A glutamate sat on one strand of the target, within reach of the nanobody's CDR3 loop and offering both a negative charge and a short carbon stem to rest against. The target was putative small heat shock protein C4 from the TACK group, possibly a single domain of it.

Target sequence: MMILKINWIDDDFLHLPILQFGDDLEQKILSPLSYIREHESKWVLEFDLPLVEKKDIAVSIDSNETLVVEAKLKEVYTDSKGGRQYQFEYFKKSLPIPKNVDVEEISARFSDGRLTITMPKSFQGNPINIE

Starting nanobody: QLQLVESGGGLVQAGGSMRLSCAASGSIRYAYMGWHRQAPGKQRELVAAIFLRNTDYDDSVKGRFTISRDNTKNTVYLQMNSLKVEDTAVYYCARSDALTRGEDYWGQGTQVTVSS

This is the structural model for those sequences.
């Protein structure tokens, strides 16, 4: 099992301000617990999104080929940090897409409070048209 | 700034069909796109969503509505079959690339009225 850590500088992942801080207390954003697994033919990403309904999840790819997961919590979550209470209304996580991913075949499934994103590798015997 | 323009709404008899279109001023290929609706006096609700080859539907429209897109025309479609009076609403196209920043992009909406 591979656990993604945001503070790895020399990894294949991009340095993004959001990744360095995790939560964004000012905008009421939580960074969800997440992990990534590499298989022979695919990458599998999993995000724990408690208090989230499927309809309130958005998954997209930005101009830097970064996968963006956003979700609205169905109720405000309160947590203490440094002796203060903070309220959170959203999840957000951004991850660079690994090389050799067949981006058009990325799939997503949400079940039991967990979002699973599957990223097939692009060299799994896809045919090449020869003219 | 992205612009979304819905079209194709109107009056239709119950049991009939209608196709809505949402033309985007920019690429939608990697965006999370959705159709929402708002009936009078009710909250706006997600009806259908599409990202790449992945689609999702509200339970009330499964089997009757189909979301699709044409990336070359930057257009999202909602095919609505077996329409019911309960489907009467203003239908909005949306792009939710920045959900957490309140910067969702919405069209102005198109009215769908289903008469019995």
């Amino acid at each position: 099992m591979m656990i993604l850590k945001i503070n790895w500088i020399d990894d294949d992942f991009l340095h993004l301000p959001i990744l360095q801080f995790g939560d964004d207390l000012e905008q009421k954003i939580l960074s969800p617990l997440s992990y990534i697994r590499e298989h022979e033919s695919k990458w599998v990403l999993e995000f724990d999104l408690p208090l989230v309904e499927k309809k309130d999840i958005a998954v997209s790819i930005d101009s830097n080929e970064t996968l963006v997961v956003e979700a609205k919590l169905k109720e405000v979550y309160t947590d203490s940090k440094g002796g203060r209470q903070y309220q959170f209304e959203y999840f957000k996580k951004s991850l660079p897409i690994p090389k050799n991913v067949d981006v058009e075949e990325i799939s997503a499934r949400f079940s039991d409070g967990r979002l699973t994103i599957t990223m097939p590798k692009s060299f799994q015997g896809n045919p090449i048209n020869i003219e | 700034q992205l612009q979304l323009v819905e079209s194709g709404g109107g009056l239709v008899q119950a049991g009939g069909s209608m196709r809505l279109s949402c033309a985007a001023s920019g690429s939608i290929r990697y965006a999370y796109m959705g159709w929402h609706r708002q009936a009078p006096g009710k909250q706006r609700e997600l009806v259908a969503a599409i990202f790449l080859r992945n689609t999702d539907y509200d339970d009330s429209v499964k089997g009757r509505f189909t979301i699709s897109r044409d990336n070359t025309k930057n257009t999202v479609y909602l095919q609505m079959n077996s329409l019911k009076v309960e489907d009467t609403a203003v239908y909005y196209c949306a792009r939710s690339d920045a959900l957490t920043r309140g910067e969702d992009y919405w069209g102005q909406g198109t009215q769908v009225t289903v008469s019995s």

Every structure here was modelled, and every verdict on binding is a prediction drawn from those models, not a measurement. Residues are numbered sequentially along each chain, without an antibody numbering scheme.

At the start, CDR1 and CDR2 lay along target residues 57–61 and 103–108, while CDR3 met that glutamate, Glu70. In each step, a script edited the best nanobody so far, called the incumbent.

## Step 1: Asn54Val and Arg101His

By the model's reckoning, the variant with Asn54Val and Arg101His was a far weaker binder than the incumbent. In CDR2, Asn54 had hydrogen-bonded to the backbone of target Ile106 and Ala108 and rested against Ser107. In CDR3, Arg101 had sat near the like charge of target Lys92.

The variant could not be placed reliably on the target. Valine's side chain cannot form hydrogen bonds, which makes it a suspect, but the edits were not separated. Neither was kept.

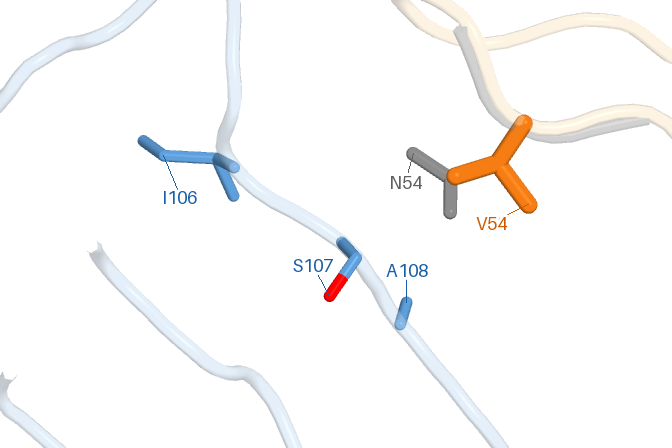
Asn54Val overlaid on the incumbent's pose, with the old side chain gray, the new one orange, and target Ile106, Ser107 and Ala108 blue. Each close-up shows one of several predicted models, with close polar atoms joined by dashes; some don't hold up in repeat predictions, and the text doesn't count them.

## Step 2: Tyr30Trp

Carrying Tyr30Trp, the modelled complex appeared much less stable than the incumbent's. Tyr30, in CDR1, had shared a backbone hydrogen bond with target Ile61 and nestled against Ile61 and Val103. Tryptophan's larger ring may have fitted that spot poorly, though there was no dependable pose to check. The edit was dropped.

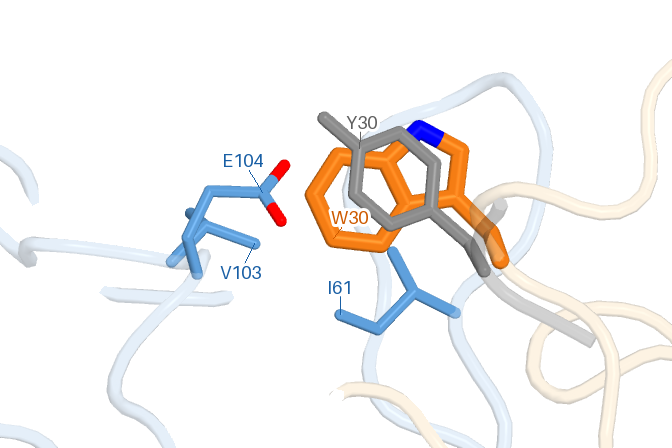
Tyr30Trp overlaid on the incumbent's pose, beside target Ile61, Val103 and Glu104.

## Step 3: Tyr30Thr

Tyr30Thr rendered the nanobody far less potent at binding in the prediction, and was discarded. Threonine keeps a hydroxyl but is short and branches next to the backbone. That shape might have disturbed the backbone pairing with target Ile61, but the new contacts were uncertain.

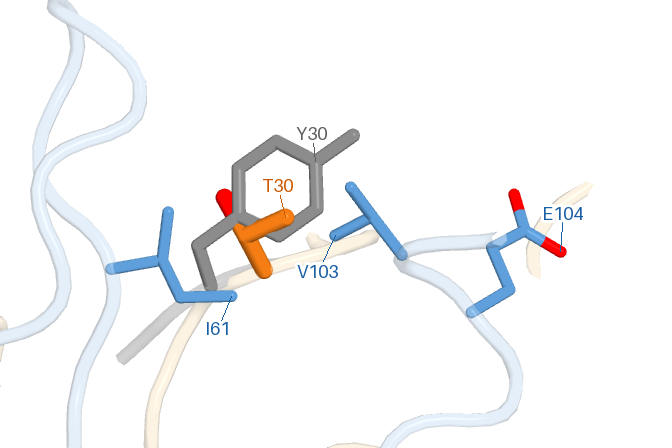
Tyr30Thr with target Ile61, Val103 and Glu104.

## Step 4: Tyr30His

When Tyr30His was introduced, the computed verdict for binding was severe impairment. Histidine offered target Ile61 and Val103 a smaller, more polar ring, and no convincing complex emerged. Aromatic character alone seemed insufficient, and tyrosine stayed.

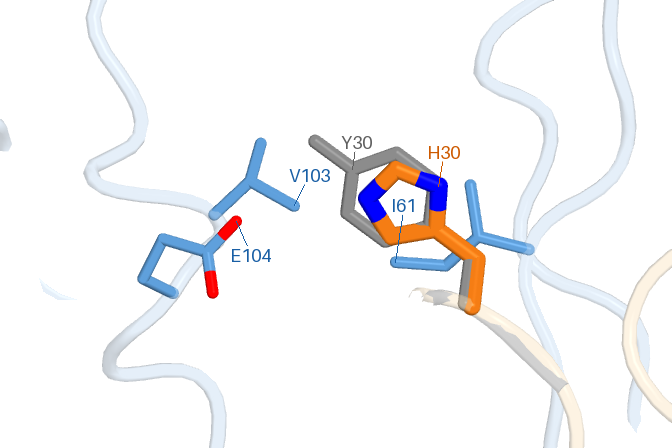
Tyr30His superimposed on the incumbent's pose, near target Ile61, Val103 and Glu104.

## Step 5: Tyr30Met

The model judged the Tyr30Met variant a much weaker binder than the incumbent. Flexible, nonpolar methionine would ordinarily suit neighbors like target Ile61 and Val103, yet the nanobody found no clear position. The contacts did not explain the loss, and the starting design remained the incumbent.

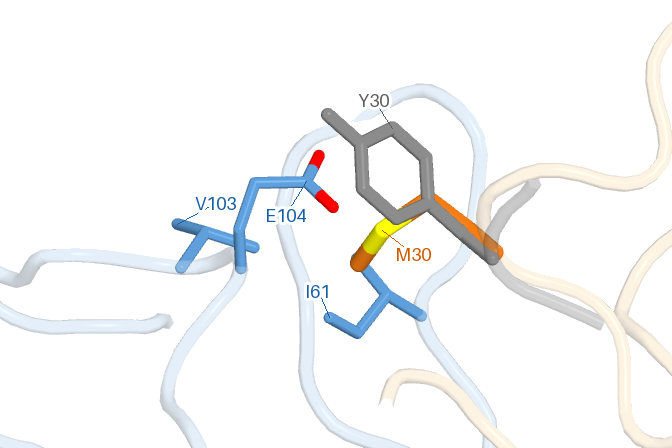
Tyr30Met laid over the incumbent's pose, with target Ile61, Val103 and Glu104.

## Step 6: Leu99Thr

With Leu99Thr, the predicted complex looked far less stable, so the edit was set aside. Leu99, in CDR3, had leaned on target Glu70 and Ala71 while its backbone hydrogen-bonded to Glu70. The shorter, more polar threonine may have failed to support that loop arrangement, although its own placement was unresolved.

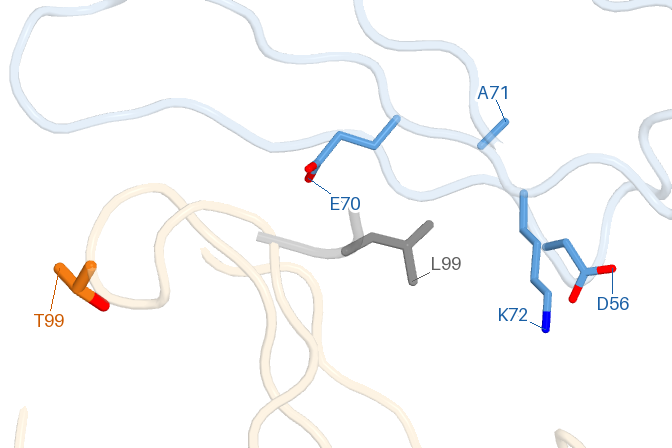
Leu99Thr overlaid on the incumbent's pose, near target Asp56, Glu70, Ala71 and Lys72.

## Step 7: Arg53Tyr

Arg53Tyr sharply reduced the nanobody's predicted binding potency and was not kept. Arg53, in CDR2, had formed a salt bridge with target Glu105, on a loop that also carries Glu104. Neutral tyrosine cannot complement that acidic patch, a plausible cause of the loss, though the variant gave no trustworthy pose.

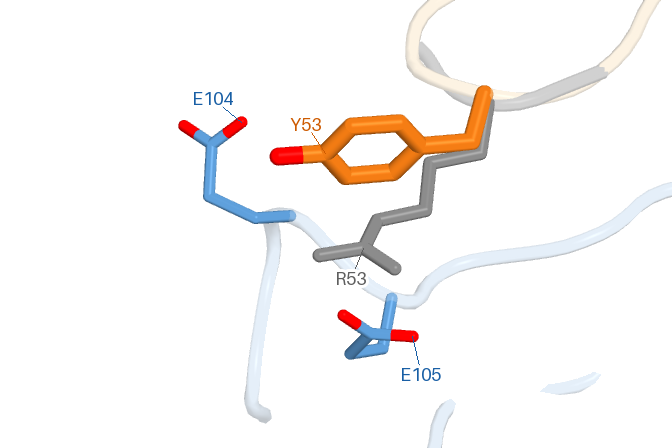
Arg53Tyr superimposed on the incumbent's pose, beside target Glu104 and Glu105.

## Step 8: Asp97Tyr

For Asp97Tyr, the predicted verdict was a large impairment of binding. Asp97, in CDR3, had only grazed target Glu70, and the variant could not be positioned with confidence, so contacts explained little. A bulky ring may have altered the loop's shape. The incumbent stood.

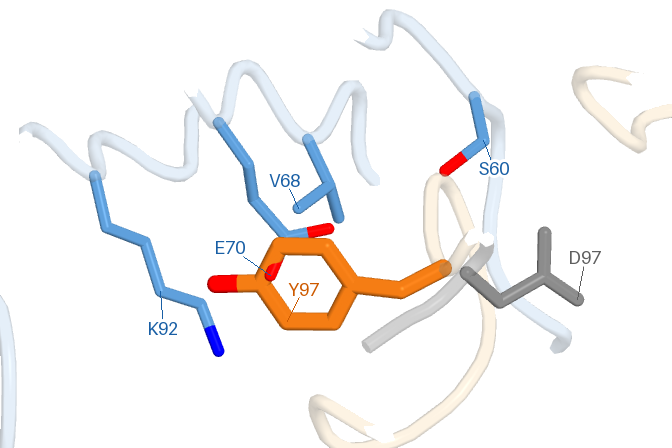
Asp97Tyr laid over the incumbent's pose, with target Ser60, Val68, Glu70 and Lys92.

## Step 9: Ala31Gln and Thr100Asn

As modelled, the variant with Ala31Gln and Thr100Asn bound far more weakly than the incumbent. Ala31, in CDR1, had merely brushed target Ser60. Thr100, in CDR3, had been tucked among target Ile29, Glu70, Tyr90 and Lys92, hydrogen-bonding to Glu70 through both backbone and side chain. No reliable pose emerged, and this step alone could not apportion blame. Both edits were dropped.

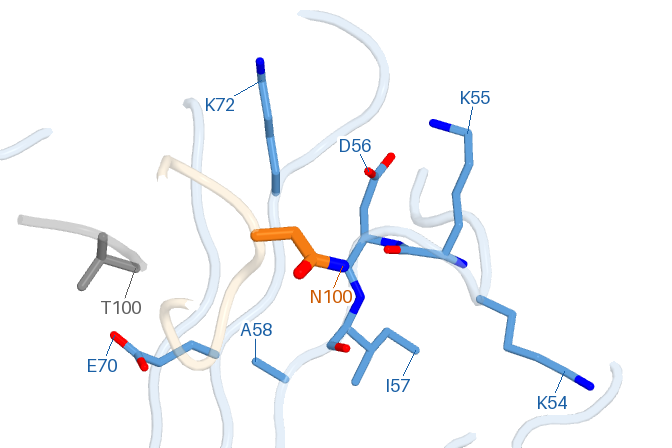
Thr100Asn overlaid on the incumbent's pose, with target residues including Asp56, Ala58, Glu70 and Lys72.

## Step 10: Arg29His and Phe51Ser

Carrying Arg29His and Phe51Ser, the computed complex appeared much less stable, and the pair was rejected. Arg29, in CDR1, had made a salt bridge with target Glu104, while Phe51, in CDR2, had covered target Val59, Ser60 and Ile61. Histidine is mostly uncharged at neutral pH, and serine offers little nonpolar surface. Either change could have mattered, and the variant's contacts remained unknown.

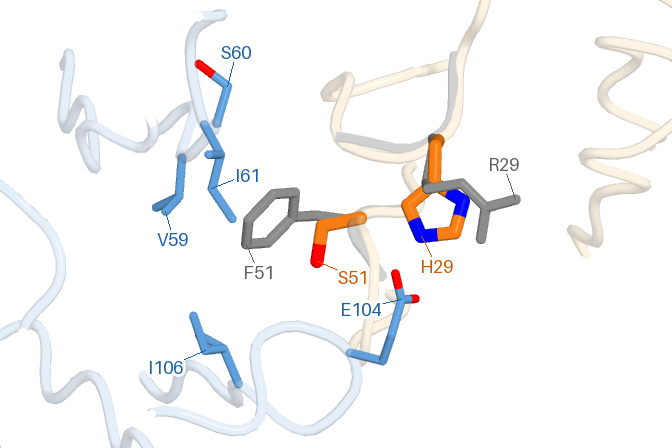
Phe51Ser and Arg29His superimposed on the incumbent's pose, with target Val59, Ser60, Ile61, Glu104 and Ile106.

## Step 11: Thr100Asn

Thr100Asn alone made the nanobody a far less potent binder in the model, again without a settled pose. This edit was therefore enough to cause a loss like that in step 9, leaving Ala31Gln's effect unknown. Asparagine can hydrogen-bond but lacks threonine's methyl group, suggesting that nonpolar contact mattered around target Glu70. Threonine stayed.

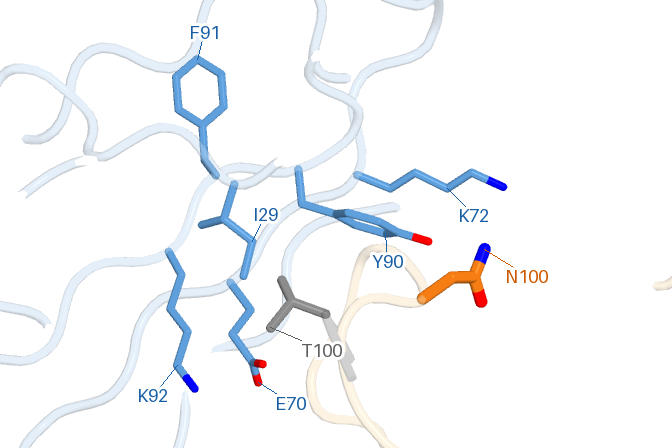
Thr100Asn laid over the incumbent's pose, with target residues including Ile29, Glu70, Tyr90 and Lys92.

## Step 12: Leu99Gln

Once Leu99Gln was introduced, the computed verdict was heavily impaired binding. Glutamine put a polar amide where leucine had met target Glu70 and Ala71, and the model could not settle on a complex. As with threonine, a polar replacement seemed unable to support this arrangement of CDR3. The starting design was still the incumbent.

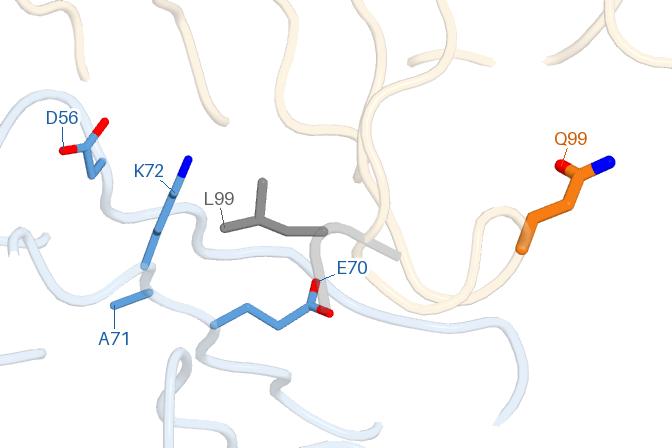
Leu99Gln overlaid on the incumbent's pose, beside target Asp56, Glu70, Ala71 and Lys72.

## Step 13: Tyr32Ser

By the model's reckoning, the Tyr32Ser variant was a far stronger binder, and it became the incumbent. Tyr32, in CDR1, had hydrogen-bonded to the backbone of target Ile57 and touched Ala58. Serine kept the Ala58 contact but gave up the hydrogen bond, while nanobody Leu99 gained contact with target Tyr90.

Removing the bulky ring may have let the loops settle more comfortably against the target. A hydrogen bond is not always worth the space its side chain occupies.

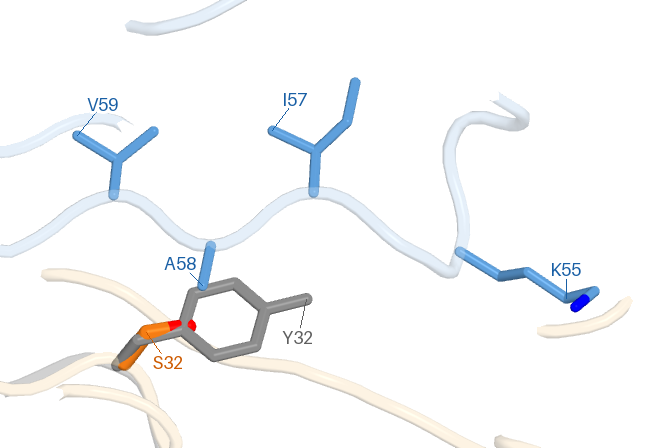
Tyr32Ser with target Lys55, Ile57, Ala58 and Val59.

## Step 14: Tyr30Gly

With Tyr30Gly added, the modelled complex appeared about as stable as the incumbent's, and the edit was not adopted. Glycine preserved the backbone hydrogen bond with target Ile61 but lost tyrosine's packing there and the hydrogen bond it now made to target Glu104. Elsewhere, nanobody Asp97 gained contact with target Ser60, and nanobody Arg53 stopped packing against target Glu105.

The backbone bond may thus have mattered more than the ring, with the earlier replacements fitting awkwardly around it. Those were tested before Tyr32Ser, however, so the tolerance could also have come from the new background.

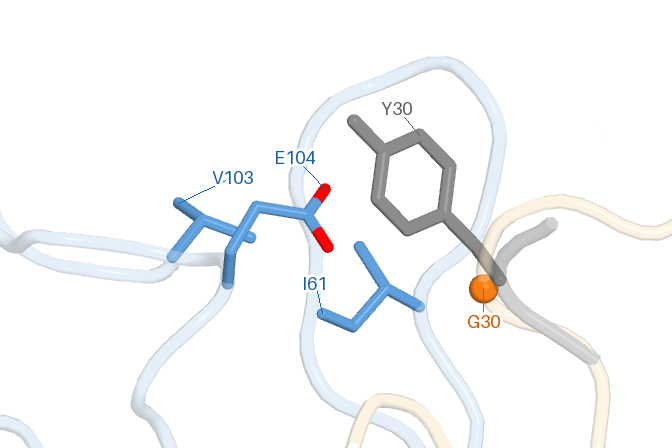
Tyr30Gly beside target Ile61, Val103 and Glu104.

## Step 15: Leu99Tyr and Thr100Leu

Leu99Tyr and Thr100Leu together rendered the nanobody more potent at binding in the prediction, and both joined Tyr32Ser in the incumbent. Leu99 had touched target Glu70, Ala71 and Tyr90, whereas Tyr99 held no consistent contact. Leu100 gave up threonine's hydrogen bonds to target Glu70 and its contacts with Ile29, Tyr90 and Lys92, lying instead against target Asp56, Ile57, Ala58 and Glu70.

Meanwhile, nanobody Arg101 gained a salt bridge with target Glu70, and nanobody Ser32 lost contact with target Ala58. CDR3 had apparently rearranged, with leucine covering a patch once touched by the nanobody's Tyr32. Neither edit was tested alone, so the credit belonged to the pair.

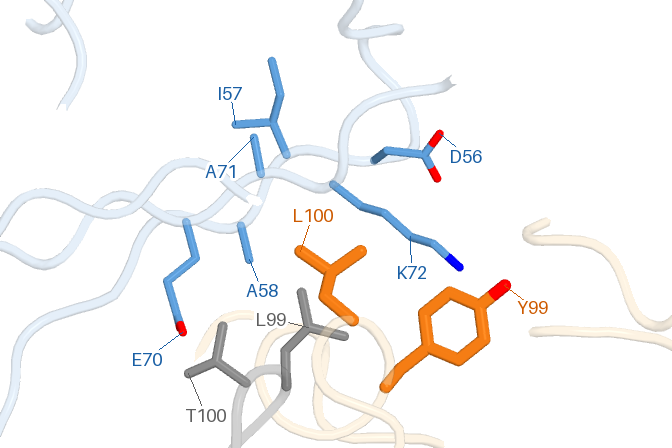
Thr100Leu and Leu99Tyr, with the earlier nanobody overlaid on the variant's pose, near target Asp56, Ile57, Ala58 and Glu70.

## Step 16: Asn54Asp and Ser96His

When Asn54Asp and Ser96His were introduced, the predicted verdict was severe impairment of binding, and neither was kept. Nanobody Asn54 had still been bonded to the backbone of target Ile106 and Ala108, while Ser96, in CDR3, scarcely reached target Ala58.

Aspartate resembles asparagine in shape but loses its hydrogen-bond donor and adds negative charge near an acidic loop. Histidine might also have crowded CDR3. With paired edits and no credible pose, the cause stayed open.

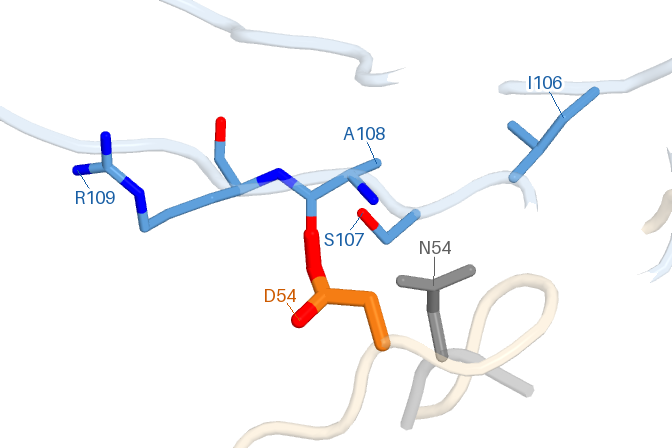
Asn54Asp with target Ile106, Ser107, Ala108 and Arg109.

## Step 17: Asn54Lys and Leu100Phe

The model rated the variant with Asn54Lys and Leu100Phe a much weaker binder than the incumbent and could not place it securely. Long, charged lysine may have missed asparagine's bonds to the target backbone, or rigid phenylalanine may have fitted poorly into leucine's place between target Ala58 and Glu70. The effects could not be separated, and both edits were dropped.

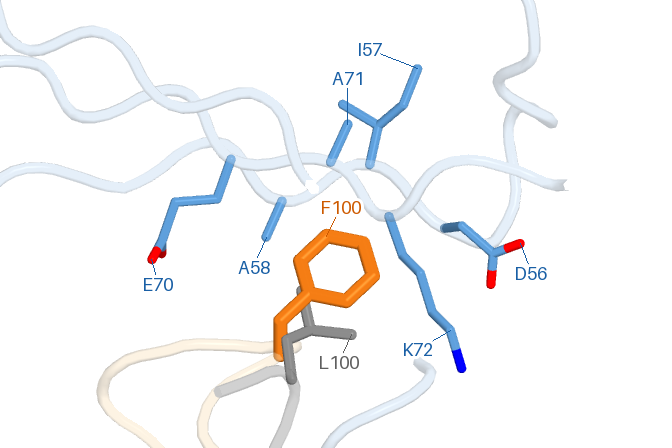
Leu100Phe with target Asp56, Ile57, Ala58, Glu70, Ala71 and Lys72.

## What the predictions favored

The best design came from step 15. It carried Tyr32Ser, Leu99Tyr and Thr100Leu, was predicted to bind far better than the start, and had a confidently modelled interface.

Final nanobody: QLQLVESGGGLVQAGGSMRLSCAASGSIRYASMGWHRQAPGKQRELVAAIFLRNTDYDDSVKGRFTISRDNTKNTVYLQMNSLKVEDTAVYYCARSDAYLRGEDYWGQGTQVTVSS

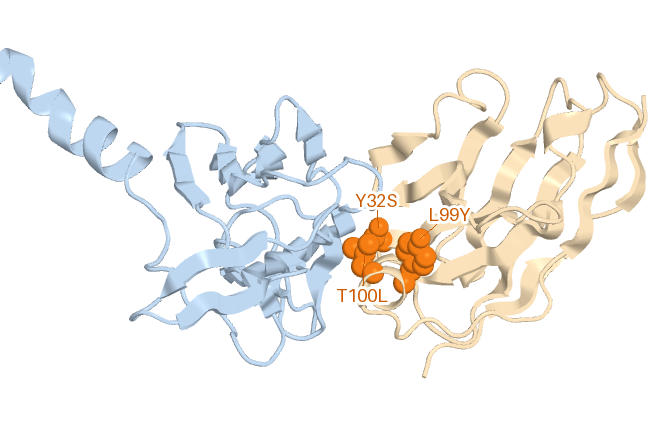
The whole final complex, with the target pale blue, the nanobody pale orange, and side chains that differ from the start as orange spheres.

The predictions favored a nanobody that gripped the target's backbone, through its own backbone at position 30 and an asparagine at 54. Around those bonds, nanobody Phe51 and Leu52 supplied nonpolar contact with target Ile61 and Ile106, respectively. Charges were complementary: nanobody Arg29, Arg53 and Arg101 paired with target Glu104, Glu105 and Glu70, and nanobody Asp56 with target Lys54. The gains came from a small serine at 32, followed by tyrosine at 99 together with a nonpolar leucine at 100.

On the starting nanobody, the predictions argued against tyrosine at 53 or 97, threonine or glutamine at 99, and asparagine at 100. Replacing Arg29, Phe51 or Asn54 also looked risky, though that evidence came only from paired edits. At position 30 they favored keeping tyrosine and avoiding tryptophan, threonine, histidine and methionine, with glycine an even trade once Ser32 was in place.